# Recognition of Soj by a helical minibinder

Target, the bacterial sporulation initiation inhibitor protein Soj: MCKIIVMANQKGGVAKTSSTRNLAYSLAELGKKVLAVDFDPQTNLTISFGVAPAALQETAASLMMKLVMDEVLPEKASYILNIGKVDLLPSKKTLTVAEVNLLIERKDDCLAKLLAPLRADYDYILVDTGPSLGSLTINAFTAADEIIIPVDPELFALVGLKELTETISKIKQNLNPKVEIIGILFTKCSKRTTLYRQTSEQVRSVFGHLPIFESQIPATVQVGTANSKGLSVMELDAKSPAAAAYMNLAKEVLAYA

Starting binder, 63 residues: NRVEELLARIERALEELKASGKDRIDGGIYSFFSDFTREDLERRFAEAQRYYEEKLAERAARR

Computed backbone of the complex, before any changes:
């Protein structure tokens, strides 16, 4: 059964896009059919696949504009890109036009409507969101089965995580009862910092039953290097610790039932 | 075109907020999100207009 997983944190710089890119590739390496969805007007996920947004006609932007206007969507082949082992629904900066109109017209289920017929084609649909708790994030959480929260221990604020979890709880109560947070993913971890241990203890103390993934993504320049080349970290260097960490994360995601 | 119509909808929403003196759209269950304020809407409208105008200039330069 297809799982829609949203990568979410309103805090920027927590490696949300790179984690989306690399988890998608790792799940595909494990034999899963995977769609990555760029649901951010900044188009970082699209760029990480080596795709130039300016050349694209059909994207999340055009599809969401059509859904805001109650128009019929084009054929799937017009907006799904086959890129190696992972398919991509790309973004474009004009997604912000749809974003504001989703807000004005209180349309919370446009992404769910877009993704529903795609569930038959994929084992996993991974959605990369921007760093805000606005209408695109509402649409993403309304479409989601599962949420992963990437956290950089250096950037962690308890208030921010509390705000995010309260938002998800309100979405669960009002719009999407099935949605579950399946784990916090610690990113950009340094081997020598007590800050990671302190952050982990703080999360467990305050959010007791919120899962934390065993896999931790190490701080490394190789993730950024891979992004600049349009590659996953495994494609750049399959033996790197980051490649192993994302593969272990993918195994944890597969085991989640 | 579609983008121009959607930009016009944003502009009308901003004019309605200004005329009513309200500083936010009544979001219902969305009222707990910060993106409903007039300031946020104005900022996003300016961003949307800029991106659309850049696209138009790009197409004109290719002619």
């Amino acid at each position: 059964m297809c799982k829609i997983i949203v990568m979410a944190n309103q805090k920027g710089g927590v490696a949300k896009t790179s984690s989306t890119r690399n988890l998608a590739y790792s799940l595909a390496e494990l034999g899963k059919k995977v769609l990555a969805v760029d649901f951010d007007p900044q188009t970082n996920l699209t760029i990480s696949f080596g795709v130039a947004p300016a050349a694209l006609q059909e994207t999340a932007a055009s599809l969401m504009m059509k859904l805001v206007m109650d128009e019929v969507l084009p054929e799937k082949a017009s907006y799904i890109l086959n890129i190696g082992k992972v398919d991509l629904l790309p973004s474009k900066k004009t997604l912000t036009v749809a974003e504001v109109n989703l807000l004005i017209e209180r349309k919370d289920d446009c992404l769910a409507k877009l993704l529903a017929p795609l569930r038959a084609d994929y084992d996993y649909i991974l959605v990369d969101t921007g760093p805000s708790l606005g209408s695109l994030t509402i649409n993403a959480f309304t479409a989601a089965d599962e949420i992963i929260i990437p956290v950089d221990p250096e950037l962690f604020a308890l208030v921010g995580l509390k705000e995010l979890t309260e938002t998800i709880s309100k979405i669960k109560q009002n719009l999407n009862p099935k949605v579950e947070i399946i784990g916090i993913l610690f990113t950009k971890c340094s081997k020598r910092t007590t800050l990671y241990r302190q952050t982990s203890e703080q999360v467990r103390s305050v959010f007791g039953h919120l899962p934390i993934f065993e896999s931790q993504i190490p701080a490394t320049v190789q993730v950024g290097t891979a992004n600049s080349k349009g590659l996953s970290v495994m494609e750049l260097d399959a033996k790197s610790p980051a490649a192993a960490a994302y593969m272990n994360l993918a195994k944890e995601v597969l085991a989640y039932a | 075109n579609r983008v121009e119509e959607l930009l016009a909808r944003i502009e009308r929403a901003l004019e309605e907020l200004k005329a009513s003196g309200k500083d936010r759209i009544d979001g219902g269950i969305y009222s707990f999100f910060s993106d409903f304020t007039r300031e946020d809407l104005e900022r996003r409208f300016a961003e949307a207009q800029r991106y659309y105008e850049e696209k138009l200039a790009e197409r004109a330069a290719r002619r």

The site centres on a Soj helix bearing V97, V100, L103 and I104, with acidic E99 and E105 alongside. The binder's first helix lies between this ridge and target M65 and M69. Its short second helix reaches target I138, T167 and K170, and its third runs toward target K92.

All structures and changes in binding described here are computed predictions, not measurements. Each step mutates the current lead, the best binder so far, which is initially the starting design.

## The central ridge and its flanks

Step 1 changes I to L at position 10 and F to D at position 32, and is predicted to destabilize the complex severely. In the lead, I10 of the first helix rests on target V100 and I104, while F32 of the second lies against target K170. The variant has no reliable placement. Reshaping one hydrophobic contact and charging another could both be costly, but their effects cannot be separated.

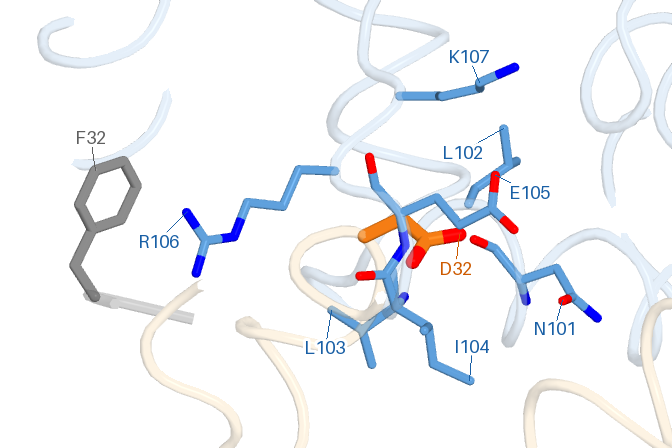
F to D at position 32, overlaid on the earlier pose near target N101 to K107, with the old side chain gray, the new one orange and target residues blue. Here and below, any dashes link polar atoms that lie close in one sampled model; the text goes by what most predictions agree on, which may be fewer bonds.

Step 2 changes L to A at position 6, and the modelled interaction gets weaker. L6 sits among target M65, M69, V97 and N101, with a backbone hydrogen bond to N101. The variant's contacts are uncertain, but a methyl group probably fills too little of this space.

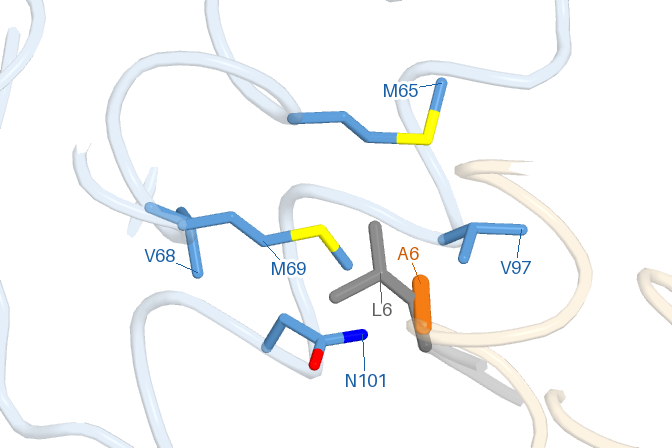
L to A at position 6, with target M65, M69, V97 and N101.

In step 3, R to H at position 44 is predicted to impair binding. From the third helix, R44 forms a salt bridge with target E99 and leans on V100. No dependable pose emerges with histidine, which is shorter, mostly neutral and presumably a poor partner for the acid.

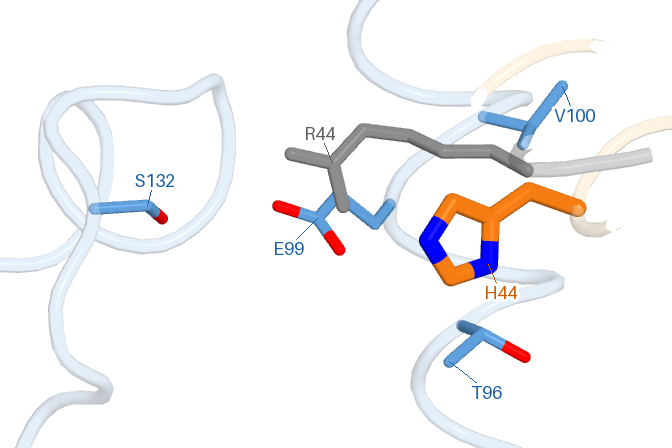
R to H at position 44, near target T96, E99 and V100.

Step 4, F to V at position 32, weakens the modelled interaction. The ring lay against target K170, whose hydrocarbon stem offers a nonpolar surface. Valine may be too short to reach it, though the variant cannot be placed well enough to tell.

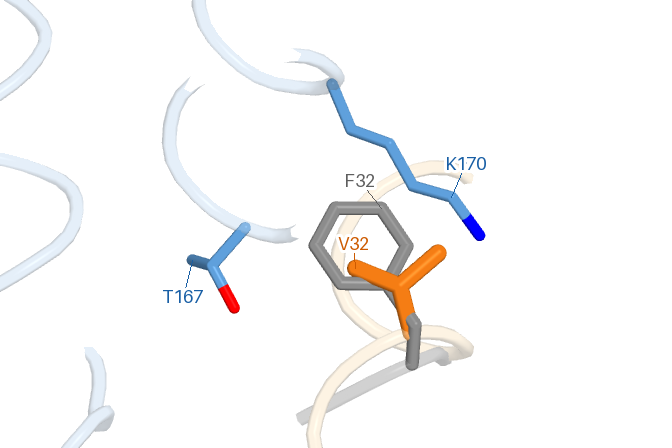
F to V at position 32, beside target T167 and K170.

## The methionine patch and the K170 edge

Step 5 changes E to F at position 5 and is predicted to impair binding greatly. E5 lies against target M69. A ring might seem a good neighbour for methionine, yet the binder finds no convincing position, and the old contact does not explain so large a loss.

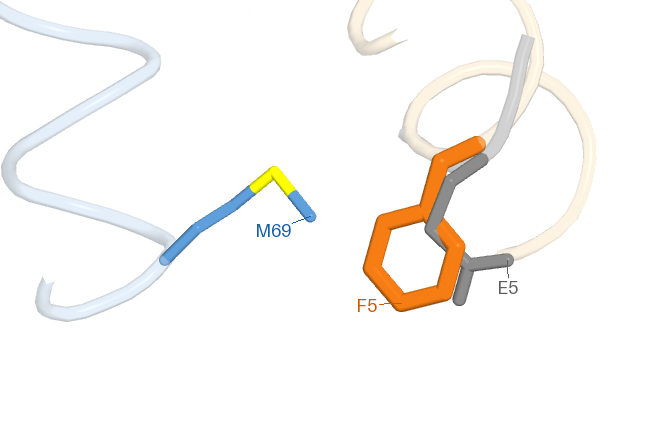
E to F at position 5, overlaid on the earlier pose beside target M69.

Step 6 combines R to K at position 2 with I to A at position 29, leaving predicted binding about the same. R2 touched target M65, K66 and M69 and paired with E71, whereas K2 keeps only M69. A29 gives up the contacts with target N174 and L175. The binder shifts and gains packing on target I138, G134 and V100, which may compensate. The starting design remains the current lead.

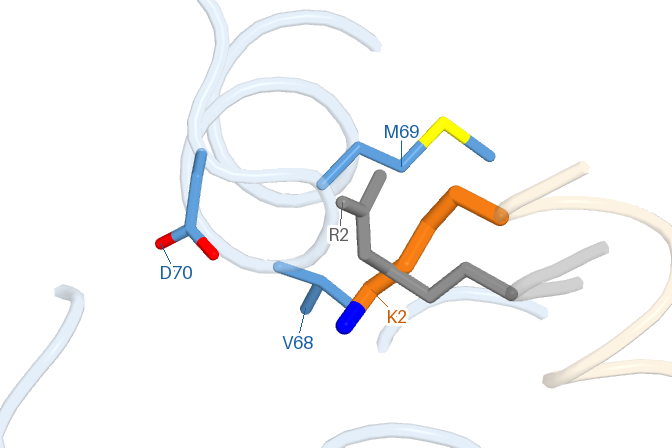
R to K at position 2, with the old binder overlaid on the new pose near target V68, M69 and D70.

Step 7 changes F to I at position 32 and F to A at position 45, a pair predicted to stabilize the complex. I32 retains target K170 and adds I171, although binder I25 leaves target I104. Position 45, in the third helix, has no persistent target contact before or after. Isoleucine may fit this edge better than a ring while reaching farther than valine, but either mutation could be responsible. Both are carried forward.

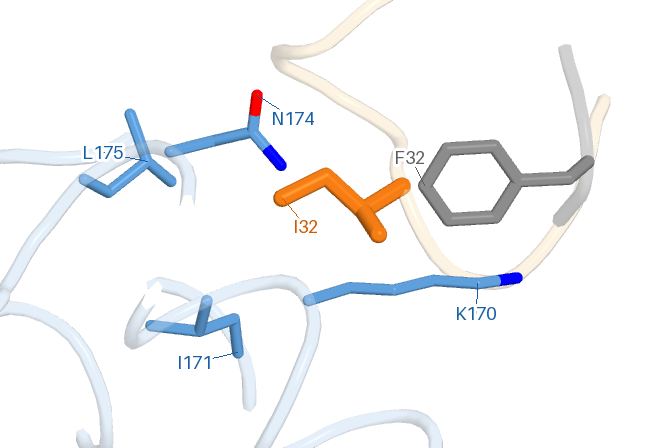
F to I at position 32, with the old binder overlaid on the new pose near target K170 and I171.

With I to E at position 32, step 8 makes the modelled interaction much weaker. Glutamate could in principle pair with target K170, but no reliable arrangement results. The packing of I32 against target K170 and I171 suggests that nonpolar surface matters more here than complementary charge.

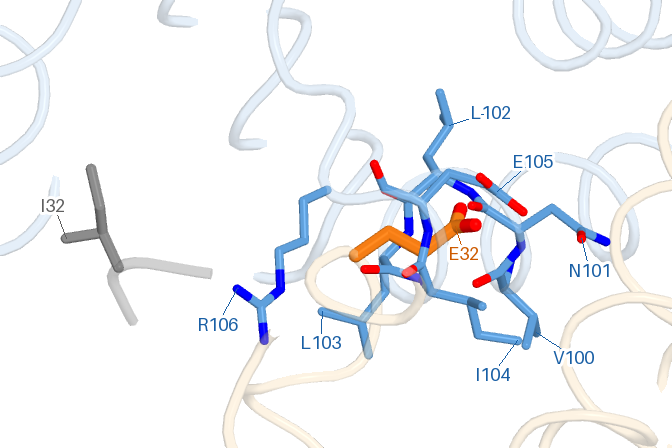
I to E at position 32, overlaid on the earlier pose near target V100 to R106.

## Helix faces around the ridge

Step 9 introduces I to Y at position 10 and R to V at position 44, and predicted binding falls sharply. Both original residues contact target V100, with I10 also reaching target I104 and R44 pairing with target E99. The new geometry is unresolved. Valine cannot form that salt bridge, and tyrosine may fit the ridge less well.

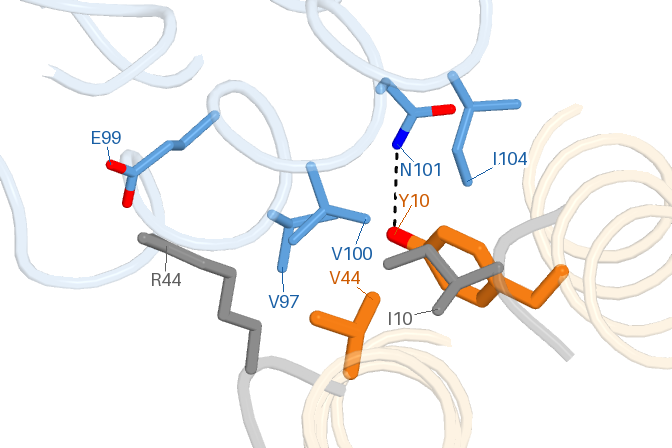
I to Y at position 10 and R to V at position 44, with target E99, V100 and I104.

In step 10, L to A at position 6 and F to L at position 33 are predicted to destabilize the complex greatly. L6 spanned the target's methionines and ridge, while F33 of the second helix met target L133 and T167. Shrinking both plausibly loosens separate parts of the interface, though no trustworthy pose confirms this.

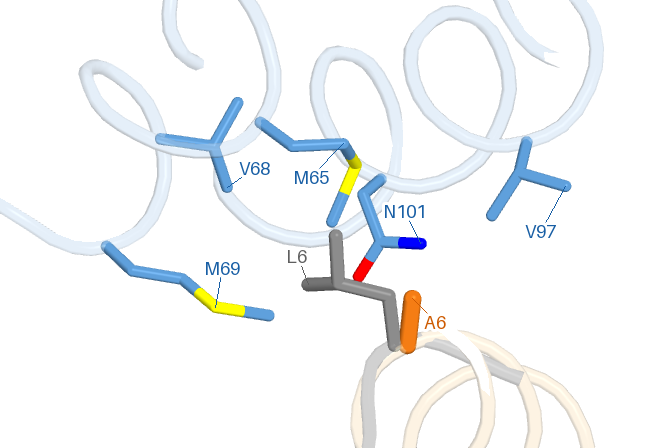
L to A at position 6, among target M65, V68, M69, V97 and N101.

Step 11 changes R to E at position 59, and the modelled interaction gets stronger. Neither residue holds a steady target contact from this spot late in the third helix. Elsewhere, binder Y30 gains packing against target L103 and S135. Local contacts do not explain the gain, though a negative charge may suit the target's K92 and K93 region at longer range. E59 joins the current lead.

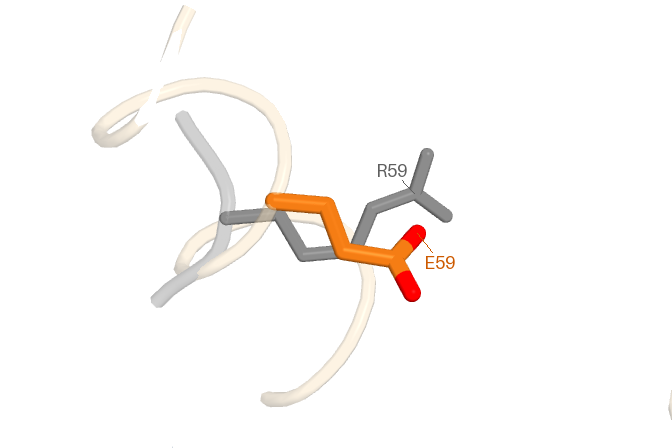
R to E at position 59, with no target residue near enough to draw.

Step 12, I to A at position 10, is predicted to impair binding severely. I10 covered target V100 and I104, and the alanine variant cannot be positioned with confidence. Since this mutation stands alone, it suggests that the ridge needs substantial hydrophobic bulk here.

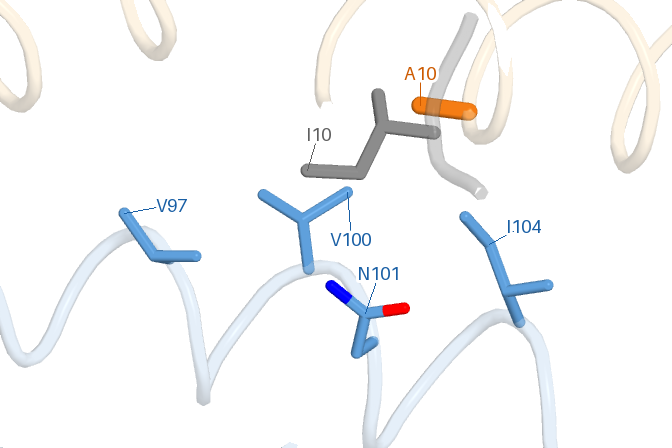
I to A at position 10, overlaid on the earlier pose beside target V100, N101 and I104.

Step 13 pairs L to R at position 7 with K to L at position 55, and the modelled interaction weakens. L7 touched target V97, but R7 makes no lasting contact, and binder V3 also loses V97. L55 meets target T94 as the lysine did. Lost packing around V97 seems the likelier cause, although neither mutation is isolated.

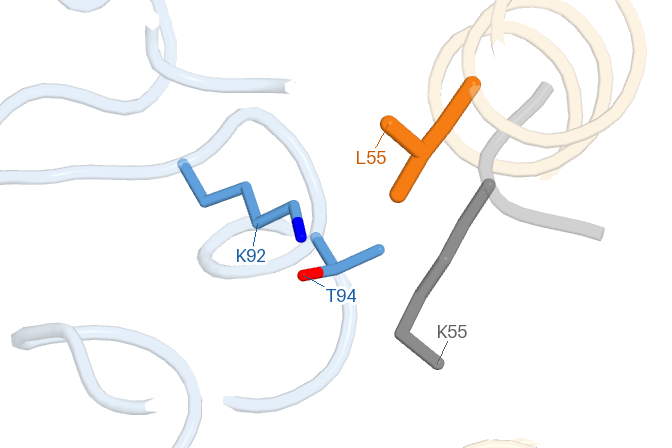
K to L at position 55, near target K92 and T94.

In step 14, V to K at position 3 is predicted to destabilize the complex markedly. V3 nestles against target M65 and V97. The variant's placement is uncertain, but a long, charged side chain probably suits these nonpolar neighbours poorly.

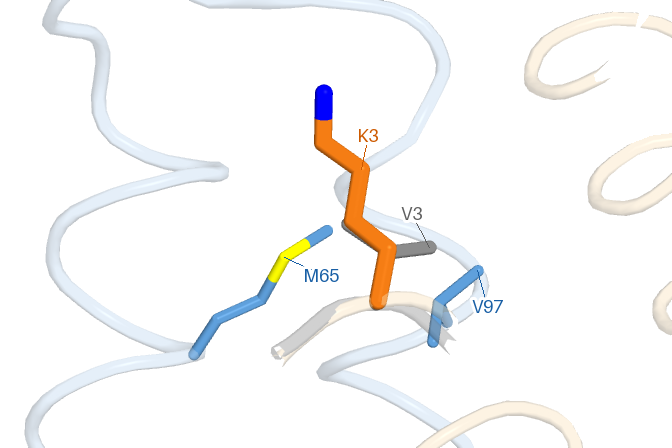
V to K at position 3, with target M65 and V97.

Step 15 changes G to R at position 28 and F to L at position 33, greatly weakening the modelled interaction. G28, in the loop before the second helix, only grazes target R106, while F33 rests on target I138 and T167. No clear pose remains. Arginine could repel R106 or strain the loop, and leucine offers less surface than the ring.

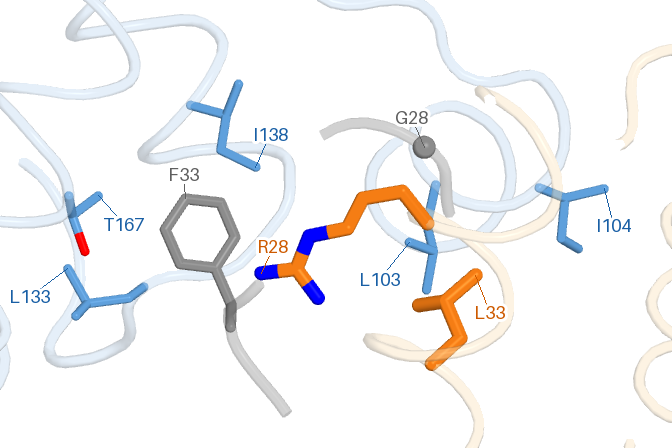
F to L at position 33 and G to R at position 28, overlaid on the earlier pose near target L133, I138 and T167.

Step 16 applies L to A at position 6 to the current lead, and is predicted to impair binding heavily. L6 still contacts target M65, M69, V97 and N101, and its replacement again leaves the pose unresolved. The mutations adopted elsewhere apparently cannot make up for this packing.

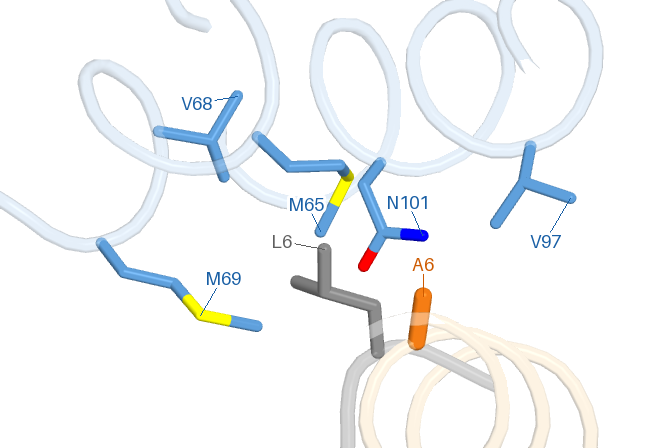
L to A at position 6, facing target M65, M69, V97 and N101.

## The K92 and R106 loops

Step 17 makes two mutations, K to D at position 55 and R to M at position 62, and is predicted to improve binding. D55 keeps the contact with target T94 and adds packing and a salt bridge with K92. Where R62 merely brushed target A54, M62 settles against A54 and A55. Binder D26 and L41 also gain packing, on target R106 and I104 respectively. Charge pairing and nonpolar contact may both contribute, and both mutations are kept.

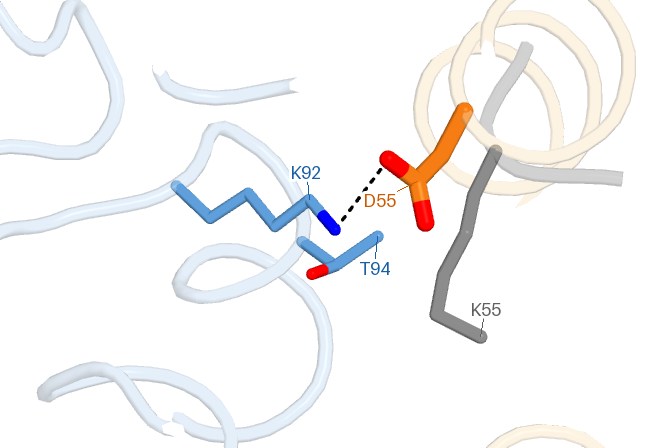
K to D at position 55, beside target K92 and T94.

Step 18 changes I to Y at position 10 and Y to H at position 30, and the modelled interaction gets weaker. Y10 retains target V100 and I104 but loses N101. In the second helix, H30 keeps a hydrogen bond to the target's K107 backbone, exchanges one to N139 for one to S135, and loses packing on L102, K107 and D108. Binder R2 also leaves target K66 and M69, while new contacts appear elsewhere. The smaller ring may fill its site less fully, but the tyrosine could share the cost. Neither mutation is kept.

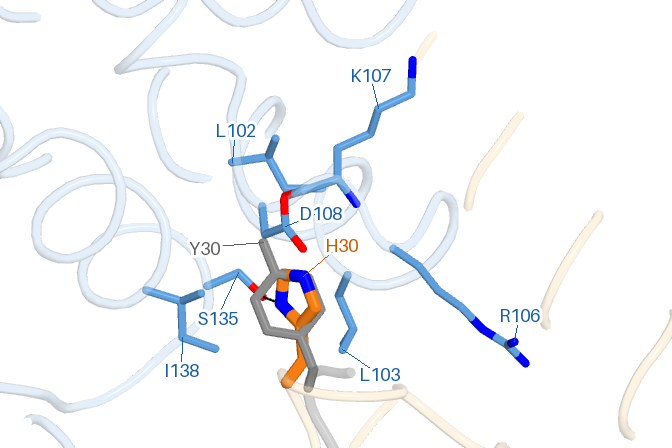
Y to H at position 30, with target L103, R106, K107, S135 and I138.

## What Soj asks of a binder

The best design comes from step 17 and carries I32, A45, D55, E59 and M62: NRVEELLARIERALEELKASGKDRIDGGIYSIFSDFTREDLERRAAEAQRYYEEDLAEEAAMR

It is predicted to bind far better than the start, with a confidently modelled interface in which both D55 and E59 form salt bridges to target K92.

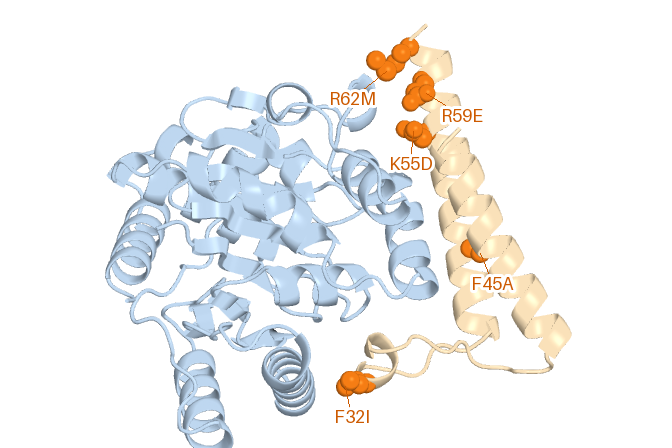
The whole final complex, with the target pale blue, the binder pale orange and side chains that differ from the start as orange spheres.

The predictions favor an aliphatic face on the first helix, with V3, L6, I10 and probably L7 covering target M65, M69 and the ridge from V97 to I104. On the second helix, they favor a sizeable nonpolar residue at position 32 against target K170. They also lean toward Y30 beside the target's R106 loop and F33 against target I138 and T167, although these aromatics change only in paired mutations.

Around this core, the favored design matches charges, with R44 facing target E99 and acids at positions 55 and 59 facing target K92, and it places M62 against target A54 and A55. The predictions disfavor alanine at 6 or 10, lysine at 3, phenylalanine at 5, histidine at 44, and valine or an acid at 32.